The target is 3-oxoacyl-ACP reductase from Mycolicibacterium gadium.

Target sequence: MTVCVLGAAGGLAQHIAAEFDTSAIGLDDELPNECDGVIVVVGESPGPAPRPIKDMSESEWRDTAETAAFRVMRVFQRARVVTLARRGNIVVVAPSIGLVGGPELSHYVSGIEAIRALAKSAARQWAPEQISVNLIVVPLELVAGGVGELARHVGSAARKDADLADAVVRAVKFLLSGAGPGLTGSTLVVDGGAVMVP

Starting minibinder: GDDDEDDDSPASRKLISRVVDLPKGMSPNGVISILRQLYQLGILSRNITIRVIERMEADGELSPEEAEYVAREMREYFNS

A model of the two together, with the target as the first chain:
């Protein structure tokens, strides 16, 4: 199995990559010629930086929300090319705060949710080619680290489960193993039960 | 339907084996969270979900008390 993991070298992406005996590469880096799986960890850089909506400049918005979505769109273009021959799997790992939002994090959350929308569209478009696209959403502290000062902006959902990074690895492995028949375009929440799905 | 008729098939046994690894090491509530999501996604039937819980108990991942709690919560979820 050939797996490529994109994200920050010192973060969750690197933790995932190590479990596949590889190293995380940057979102703009070239992919191997053929892959069984492409894992994209988003929200690590730029990380969350609180900003009231009223103070948001055009350039701040462009450099965060828009740039984040565009970079992943470019990753998806290349990921399709390298997974096509192997009928491979694309997995996006993202902060769960995109599902609910957080005060002063509109730009960060907007980029995350644009990526989730992109993933759903790609999943539908590439299903006939047997390429899957799925998401895993995780507590923000696994992605951004050091969220203590941000606590009032991310809510009280965070859990201190030391095994969550390993749970994310197991979720990635589950999705790469064929994710059950026909699974594509889905979001799996891995937060140790901090927010129970109704 | 939400139940497959052949929950003892080779495909069902393979699915159970793949699923039991996913919530491994989680609290009982973490296990419930994962199982609910896989059920809602159509990956697990009601019967296969219970088989996963039984397998986790047999593997030592859930105590008998935890397995009973998780099974009860999932049965209530199926009926809600």
């Amino acid at each position: 199995m050939t797996v490529c993991v994109l994200g920050a070298a010192g973060g969750l992406a690197q933790h995932i990559a190590a479990e596949f005996d590889t190293s995380a590469i940057g979102l703009d880096d070239e992919l191997p010629n053929e892959c069984d799986g492409v894992i994209v960890v988003v929200g690590e850089s730029p990380g969350p930086a609180p900003r009231p909506i009223k103070d948001m400049s055009e350039s701040e918005w462009r450099d965060t929300a828009e740039t984040a979505a565009f970079r992943v769109m470019r990753v998806f273009q290349r990921a399709r090319v390298v997974t096509l021959a192997r009928r491979g799997n694309i997995v996006v790992v993202a902060p769960s705060i995109g599902l609910v939002g957080g005060p002063e994090l509109s730009h960060y959350v907007s980029g995350i949710e644009a990526i989730r929308a992109l993933a759903k569209s790609a999943a539908r478009q590439w299903a006939p080619e047997q390429i899957s696209v799925n998401l895993i959403v995780v507590p923000l502290e696994l992605v951004a680290g050091g969220v203590g000062e941000l606590a009032r902006h991310v809510g009280s959902a965070a859990r201190k489960d030391a095994d969550l990074a390993d749970a994310v690895v197991r979720a990635v492995k589950f999705l790469l193993s064929g994710a059950g028949p026909g699974l594509t375009g889905s979001t799996l929440v891995v937060d140790g039960g901090a927010v129970m799905v109704p | 339907g939400d139940d497959d008729e052949d929950d003892d098939s080779p495909a069902s046994r393979k699915l159970i084996s793949r699923v039991v690894d996913l919530p491994k090491g989680m609290s009982p509530n973490g296990v419930i969270s994962i199982l609910r999501q896989l059920y809602q996604l159509g990956i697990l039937s009601r019967n296969i979900t219970i088989r996963v819980i039984e397998r986790m108990e047999a593997d030592g991942e859930l105590s008998p008390e935890e397995a009973e709690y998780v099974a009860r919560e999932m049965r209530e979820y199926f009926n809600s």

All structures and binding effects described here are computed predictions, not laboratory measurements.

The starting binder serves as the reference for the first mutant, which has leucine in place of Arg36, histidine in place of Leu38 and histidine in place of Tyr77. Leu38 rests against the target's Phe174, while Arg36 and Tyr77 only graze its Met196 and Pro198, respectively. Predicted binding is greatly reduced, and no reliable pose emerges. A polar histidine may suit the phenyl ring less well than leucine does, though any of the three replacements could contribute.

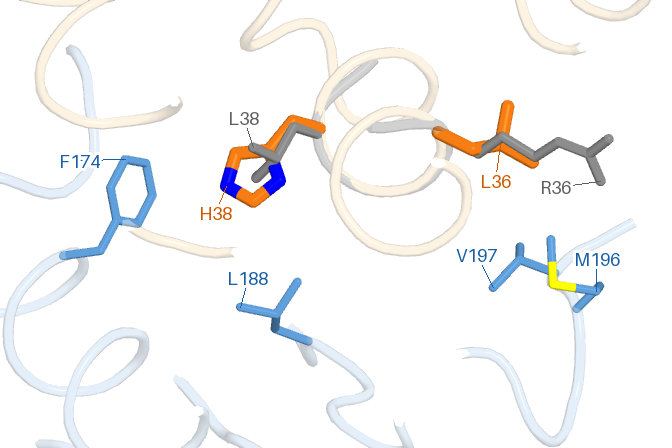
Histidine at 38 and leucine at 36 are overlaid on the reference pose near target Phe174 and Met196, with old side chains gray, new ones orange and target residues blue. Only one of the repeated predictions is pictured each time, with dashes for its possible hydrogen bonds; the discussion ignores those that don't recur across predictions.

The next mutant has glutamine in place of Lys24, isoleucine in place of Gln37 and glutamine in place of Leu38, the neighbor of target Phe174. The backbone of Lys24 hydrogen-bonds to target Arg170. Gln37 lies against target Leu188 and Val189 and hydrogen-bonds to the latter's backbone. This mutant badly underperforms in silico and cannot be placed with confidence. Isoleucine's side chain cannot hydrogen-bond, and glutamine makes a hydrophobic contact polar, so both are plausible causes.

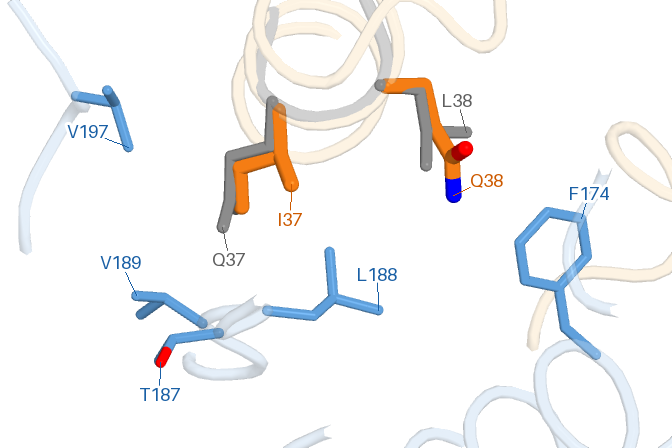
Isoleucine at 37 and glutamine at 38 are overlaid on the reference pose beside target Phe174, Leu188 and Val189.

Threonine in place of Val19, which touches target Phe174, is tried alone. The modelled interaction gets much weaker, leaving no dependable pose. Threonine has nearly valine's shape but trades a methyl for a hydroxyl, which suggests that this version of the binder relies on a nonpolar contact here.

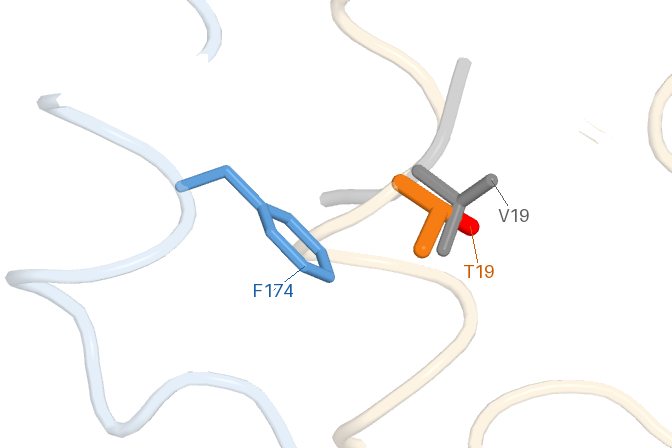
Threonine in place of Val19 is superimposed on the reference pose by target Phe174.

Serine in place of Val19 comes with valine in place of Ser33, altering contacts with the target's Phe174 and Met196, respectively. Predicted binding falls sharply, and the binder's position is uncertain. Serine offers even less nonpolar surface than threonine, so the same explanation may apply, although position 33 could share the blame.

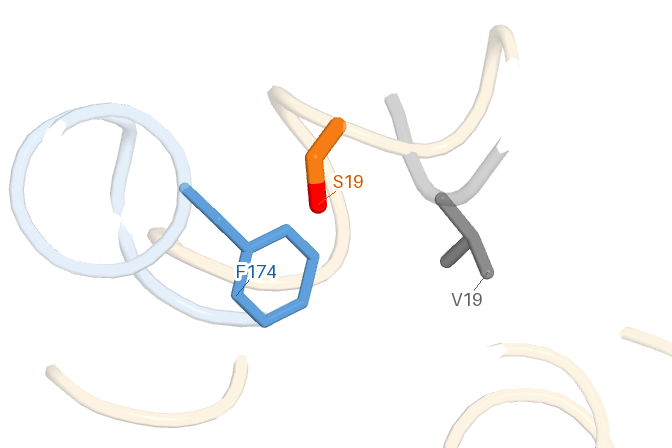
Serine in place of Val19 is laid onto the reference pose next to target Phe174.

Alanine in place of Arg18 is combined with threonine in place of Val19 and phenylalanine in place of Tyr77. Arg18 joins Val19 against target Phe174 and hydrogen-bonds to target Ser177, while Tyr77 brushes target Pro198. The mutant underperforms in silico by a wide margin. It adopts a different pose, with Ala18 on target Val190, Thr19 pairing backbone to backbone with target Val189, and Phe77 making no lasting contact. Changing two neighbors of Phe174 may undermine the original arrangement.

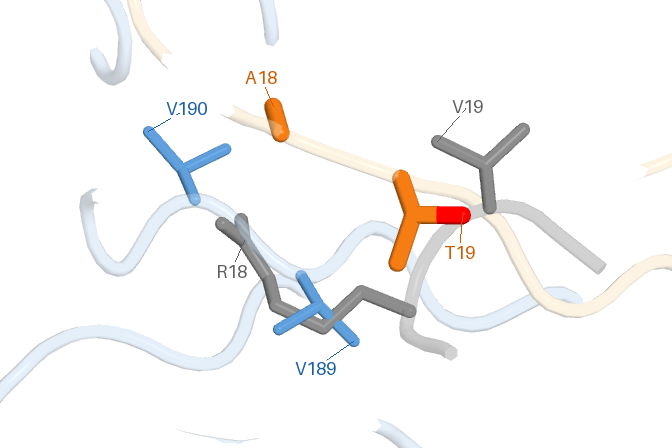
Alanine at 18 and threonine at 19 appear by target Val189 and Val190, with the old binder laid onto the new pose.

Phenylalanine in place of Leu38 changes a single contact with target Phe174. Predicted binding is essentially unchanged, and the starting design remains the reference. The new ring reaches target Leu188 as well as Phe174, and the binder's Gly30 gains a backbone hydrogen bond with target Gly192. The site seems to accept a larger hydrophobic group without rewarding it.

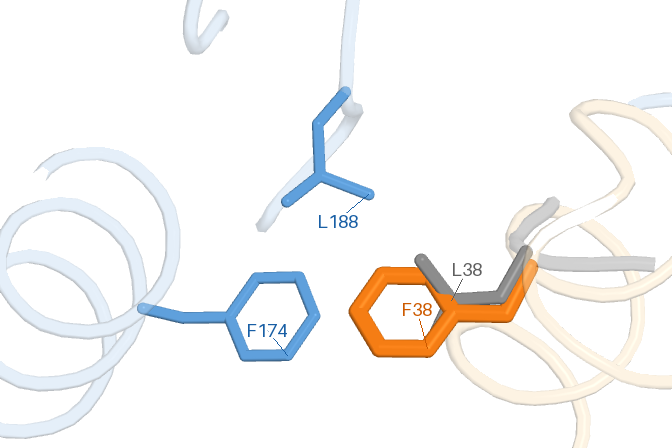
Phenylalanine in place of Leu38 is shown with target Phe174 and Leu188.

Leucine in place of Pro23 alters a residue at the end of the first helix that has no steady contact with the target. Predicted binding is improved, and this mutant becomes the reference. Leu23 makes no steady contact either, but the binder's Ile34 now meets target Leu188, and Lys24 leans on target Arg170 without its former hydrogen bond. The benefit is probably indirect: removing proline's rigid ring may let the helix end settle differently.

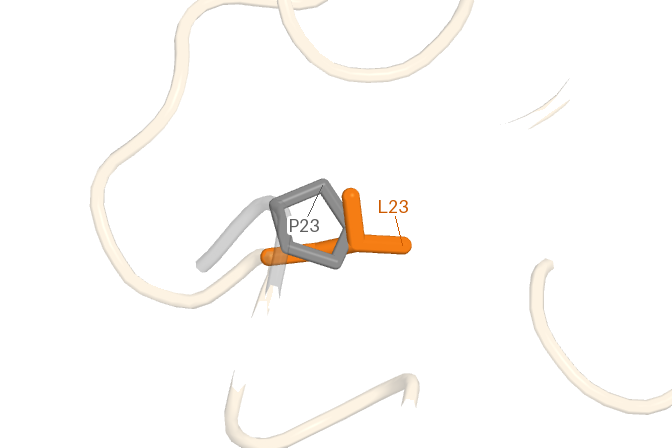
Leucine in place of Pro23 is shown with no target residue near enough to draw.

On this background come tryptophan in place of Lys24, lysine in place of Gln37 and tyrosine in place of Leu38. On the target, Lys24 touches Arg170, Gln37 holds Leu188 and Val189, and Leu38 meets Phe174. The modelled interaction becomes far weaker, with no trustworthy pose. Since phenylalanine is tolerated at 38, a ring alone is an unlikely cause. Tyrosine's hydroxyl, the loss of glutamine's amide and the bulky tryptophan all remain candidates.

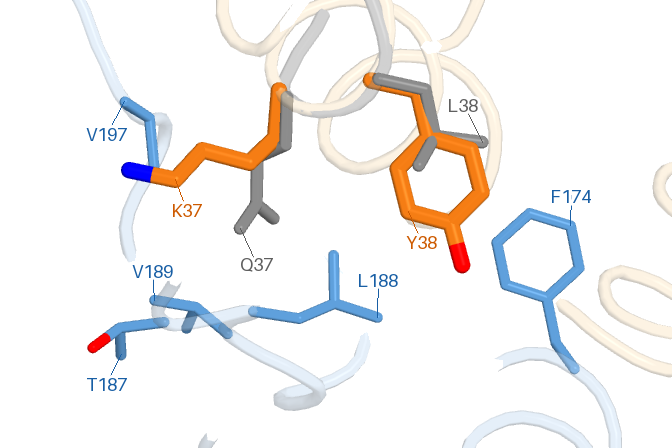
Lysine at 37 and tyrosine at 38 are overlaid on the reference pose near target Phe174, Leu188 and Val189.

Another mutant puts glutamate in place of both Arg18 and Asn29. In the reference, Arg18 touches target Phe174 and Ala179 and hydrogen-bonds to Ser177 and Gly178, while Asn29 skims target Gly192, Gly193 and Met196. Predicted binding stays about level, and neither replacement is kept. Glu18 retains the Phe174 contact and a hydrogen bond to Ser177, and Glu29 settles against Met196. A positive charge at 18 therefore seems dispensable, unless the two replacements offset each other.

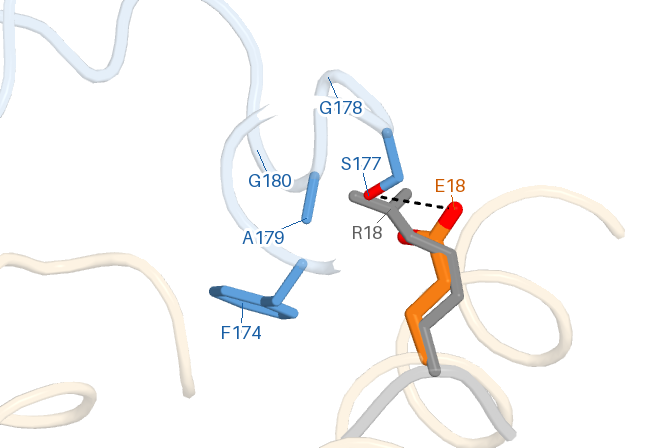
Glutamate in place of Arg18 is drawn with target Phe174, Ser177, Gly178 and Ala179.

Isoleucine in place of Arg18 is tried with alanine in place of Gly30 and phenylalanine in place of Ser33. Arg18 has the contacts just described, Gly30 lightly touches target Gly192 and Gly193, and Ser33 sits on target Met196. In silico, the mutant heavily underperforms the reference. Ile18 touches target Phe174, Ser177 and Ala179 without hydrogen bonds, Ala30 has no stable contact, and Phe33 spreads over target Val189, Gly193 and Met196. The binder's Lys24 trades its packing on target Arg170 for a backbone hydrogen bond. Lost polar bonds at 18 or crowding at 30 and 33 could explain the decline.

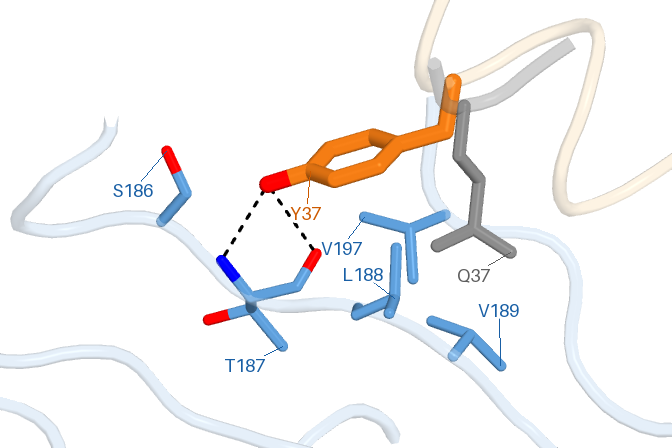
Tyrosine in place of Gln37, from a separate mutant, is drawn with target Leu188, Val189 and Val197.

Just before that triple mutant, and against the same reference, tyrosine in place of Gln37 is paired with lysine in place of Tyr77. Gln37 lies on target Leu188 and bonds to the backbone of target Val189, whereas Tyr77 has no steady contact. Predicted binding is greatly reduced, and no convincing pose is found. Position 37 is the likelier cause, as tyrosine can hardly reproduce glutamine's hydrogen-bond geometry. Like isoleucine at 18, it displaces a side chain that bonds to the target's backbone.

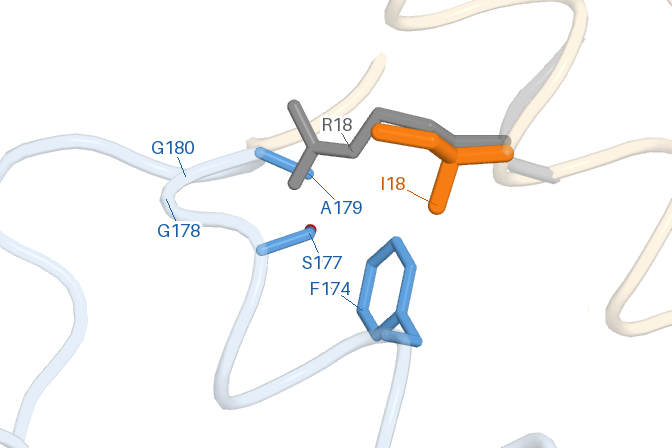
Isoleucine in place of Arg18, from the triple mutant, is shown beside target Phe174, Ser177 and Ala179.

The next mutant carries asparagine in place of Gly25, threonine in place of Ser33 and histidine in place of Gln37. Gly25, in a loop, just reaches target Asp163, Ser33 meets target Met196, and Gln37 bonds to target Val189. The modelled interaction gets much weaker, and the pose is unresolved. Histidine can hydrogen-bond but may lack the geometry needed here, and the loop may also miss glycine's flexibility.

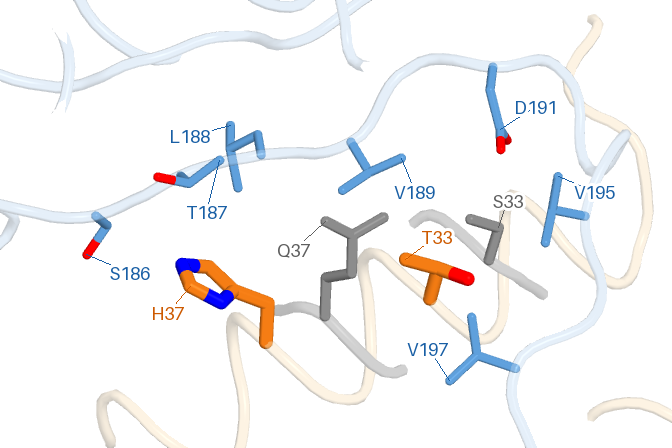
Histidine at 37 and threonine at 33 appear with target Leu188, Val189, Asp191 and Val195.

Lysine in place of Arg18, phenylalanine in place of Leu22 and valine in place of Ile43 alter three residues around target Phe174. Arg18 also bonds to target Ser177 and Gly178, Leu22 touches target Arg170 and Ala171, and Ile43 touches target Leu183. This mutant outperforms the reference in silico and takes its place. Lys18 lies along Phe174, Ser177 and Ala179 and bonds to the Ser177 backbone, Phe22 keeps leucine's partners, and Val43 keeps only Leu183. The binder's Ile34 leaves target Leu188. A broader ring at 22 may cover the target helix better, but no replacement is tested alone.

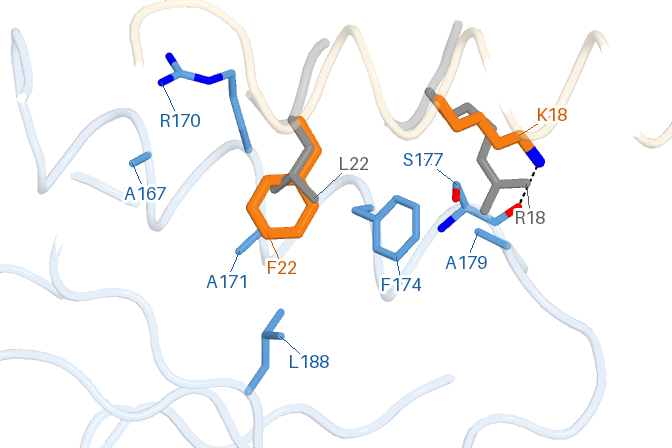
Lysine at 18 and phenylalanine at 22 are drawn with target Arg170, Ala171, Phe174 and Ser177.

Glutamate in place of Pro64 changes a residue in the fourth helix with no regular target contact. Predicted binding is effectively unchanged, so the reference stands. Glu64 also stays clear of the target, which probably explains the result, although the binder's Gln37 picks up a contact with target Val197.

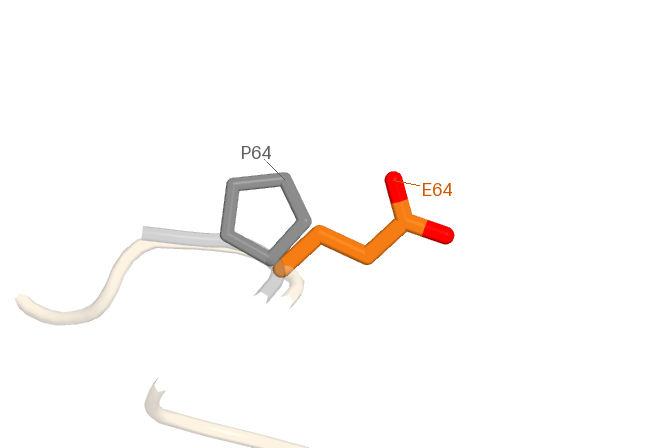
Glutamate in place of Pro64 is shown with no target residue in drawing range.

Leucine in place of Asp7, a loop residue without a steady target contact, accompanies threonine in place of Val19, which rests on target Phe174. The modelled interaction gets stronger, and both replacements are carried forward. Leu7 has no steady contact, and Thr19 only grazes Phe174. Nearby, the binder's Leu15 now meets Phe174, while its Lys14 touches target Ala179 and takes over Lys18's hydrogen bond to the target's Ser177 backbone. Threonine at 19 is harmful in the starting sequence, so context matters. Leu15 and Phe22 may now cover Phe174 well enough to make valine unnecessary, though the contacts do not reveal what Leu7 contributes.

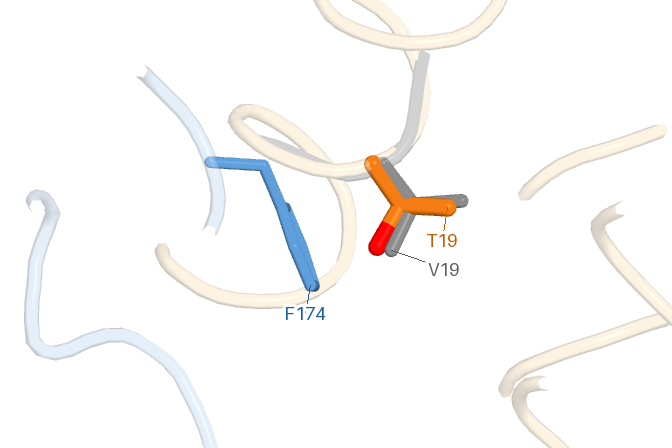
Threonine in place of Val19 is shown near target Phe174.

Tyrosine in place of Phe22 comes with methionine in place of Ile34 and leucine in place of Gln37. Phe22 contacts the target's Arg170, Ala171, Phe174 and Leu188, Ile34 brushes its Val189 and Val190, and Gln37 bonds to the Val189 backbone. Predicted binding is strongly reduced, with no reliable pose. Leucine cannot supply glutamine's hydrogen bond, and tyrosine may bury a hydroxyl among nonpolar groups, but the effects cannot be separated.

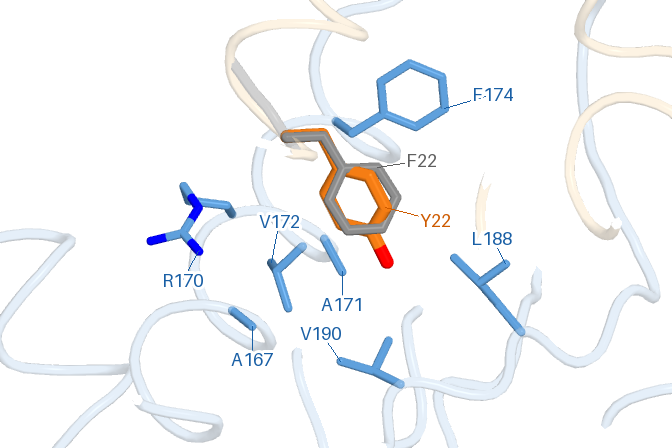
Tyrosine in place of Phe22 is overlaid on the reference pose among target Arg170, Ala171, Phe174 and Leu188.

The best design is thus the reference carrying Leu7, Lys18, Thr19, Phe22, Leu23 and Val43. It far outperforms the starting binder in silico, and its interface is predicted with confidence.

Final sequence: GDDDEDLDSPASRKLISKTVDFLKGMSPNGVISILRQLYQLGVLSRNITIRVIERMEADGELSPEEAEYVAREMREYFNS

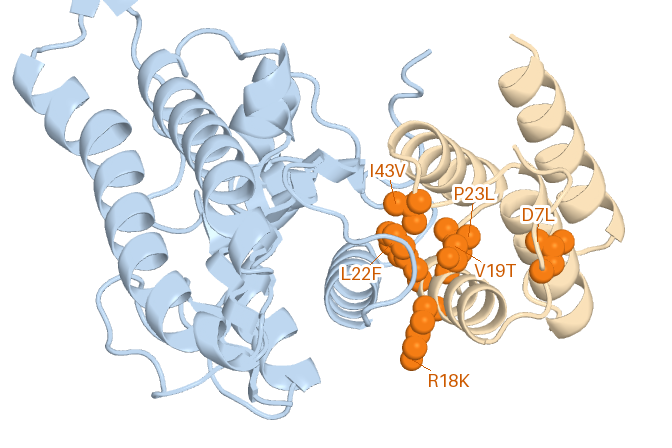
The whole final complex has the target in pale blue, the binder in pale orange and the side chains that differ from the start as orange spheres.

The predictions favor a binder that surrounds target Phe174 with nonpolar surface, supplied here by Leu15, Phe22, Leu38 and Val43, with Leu41 extending the patch to target Leu183 and Ser186. Phenylalanine is also tolerated at 38. At the edge, long side chains with polar tips, such as Lys14 and Lys18, suit the stretch around target Ser177 and Ala179. The binder's backbone at 22 and 24 hydrogen-bonds to target Arg170, while its Asn29, Ile32 and Ser33 gather around target Met196.

They also favor keeping glutamine at 37 to bond with the target's Val189 backbone. Every mutant that replaces it has much weaker predicted binding, though each carries other replacements too. With the same caveat, polar side chains at 38, larger ones at 33 and purely nonpolar ones at 18 are best avoided. A polar residue at 19 appears acceptable only when other residues cover Phe174. Positions without direct contacts deserve attention as well, since leucine in place of Pro23 improves predicted binding on its own.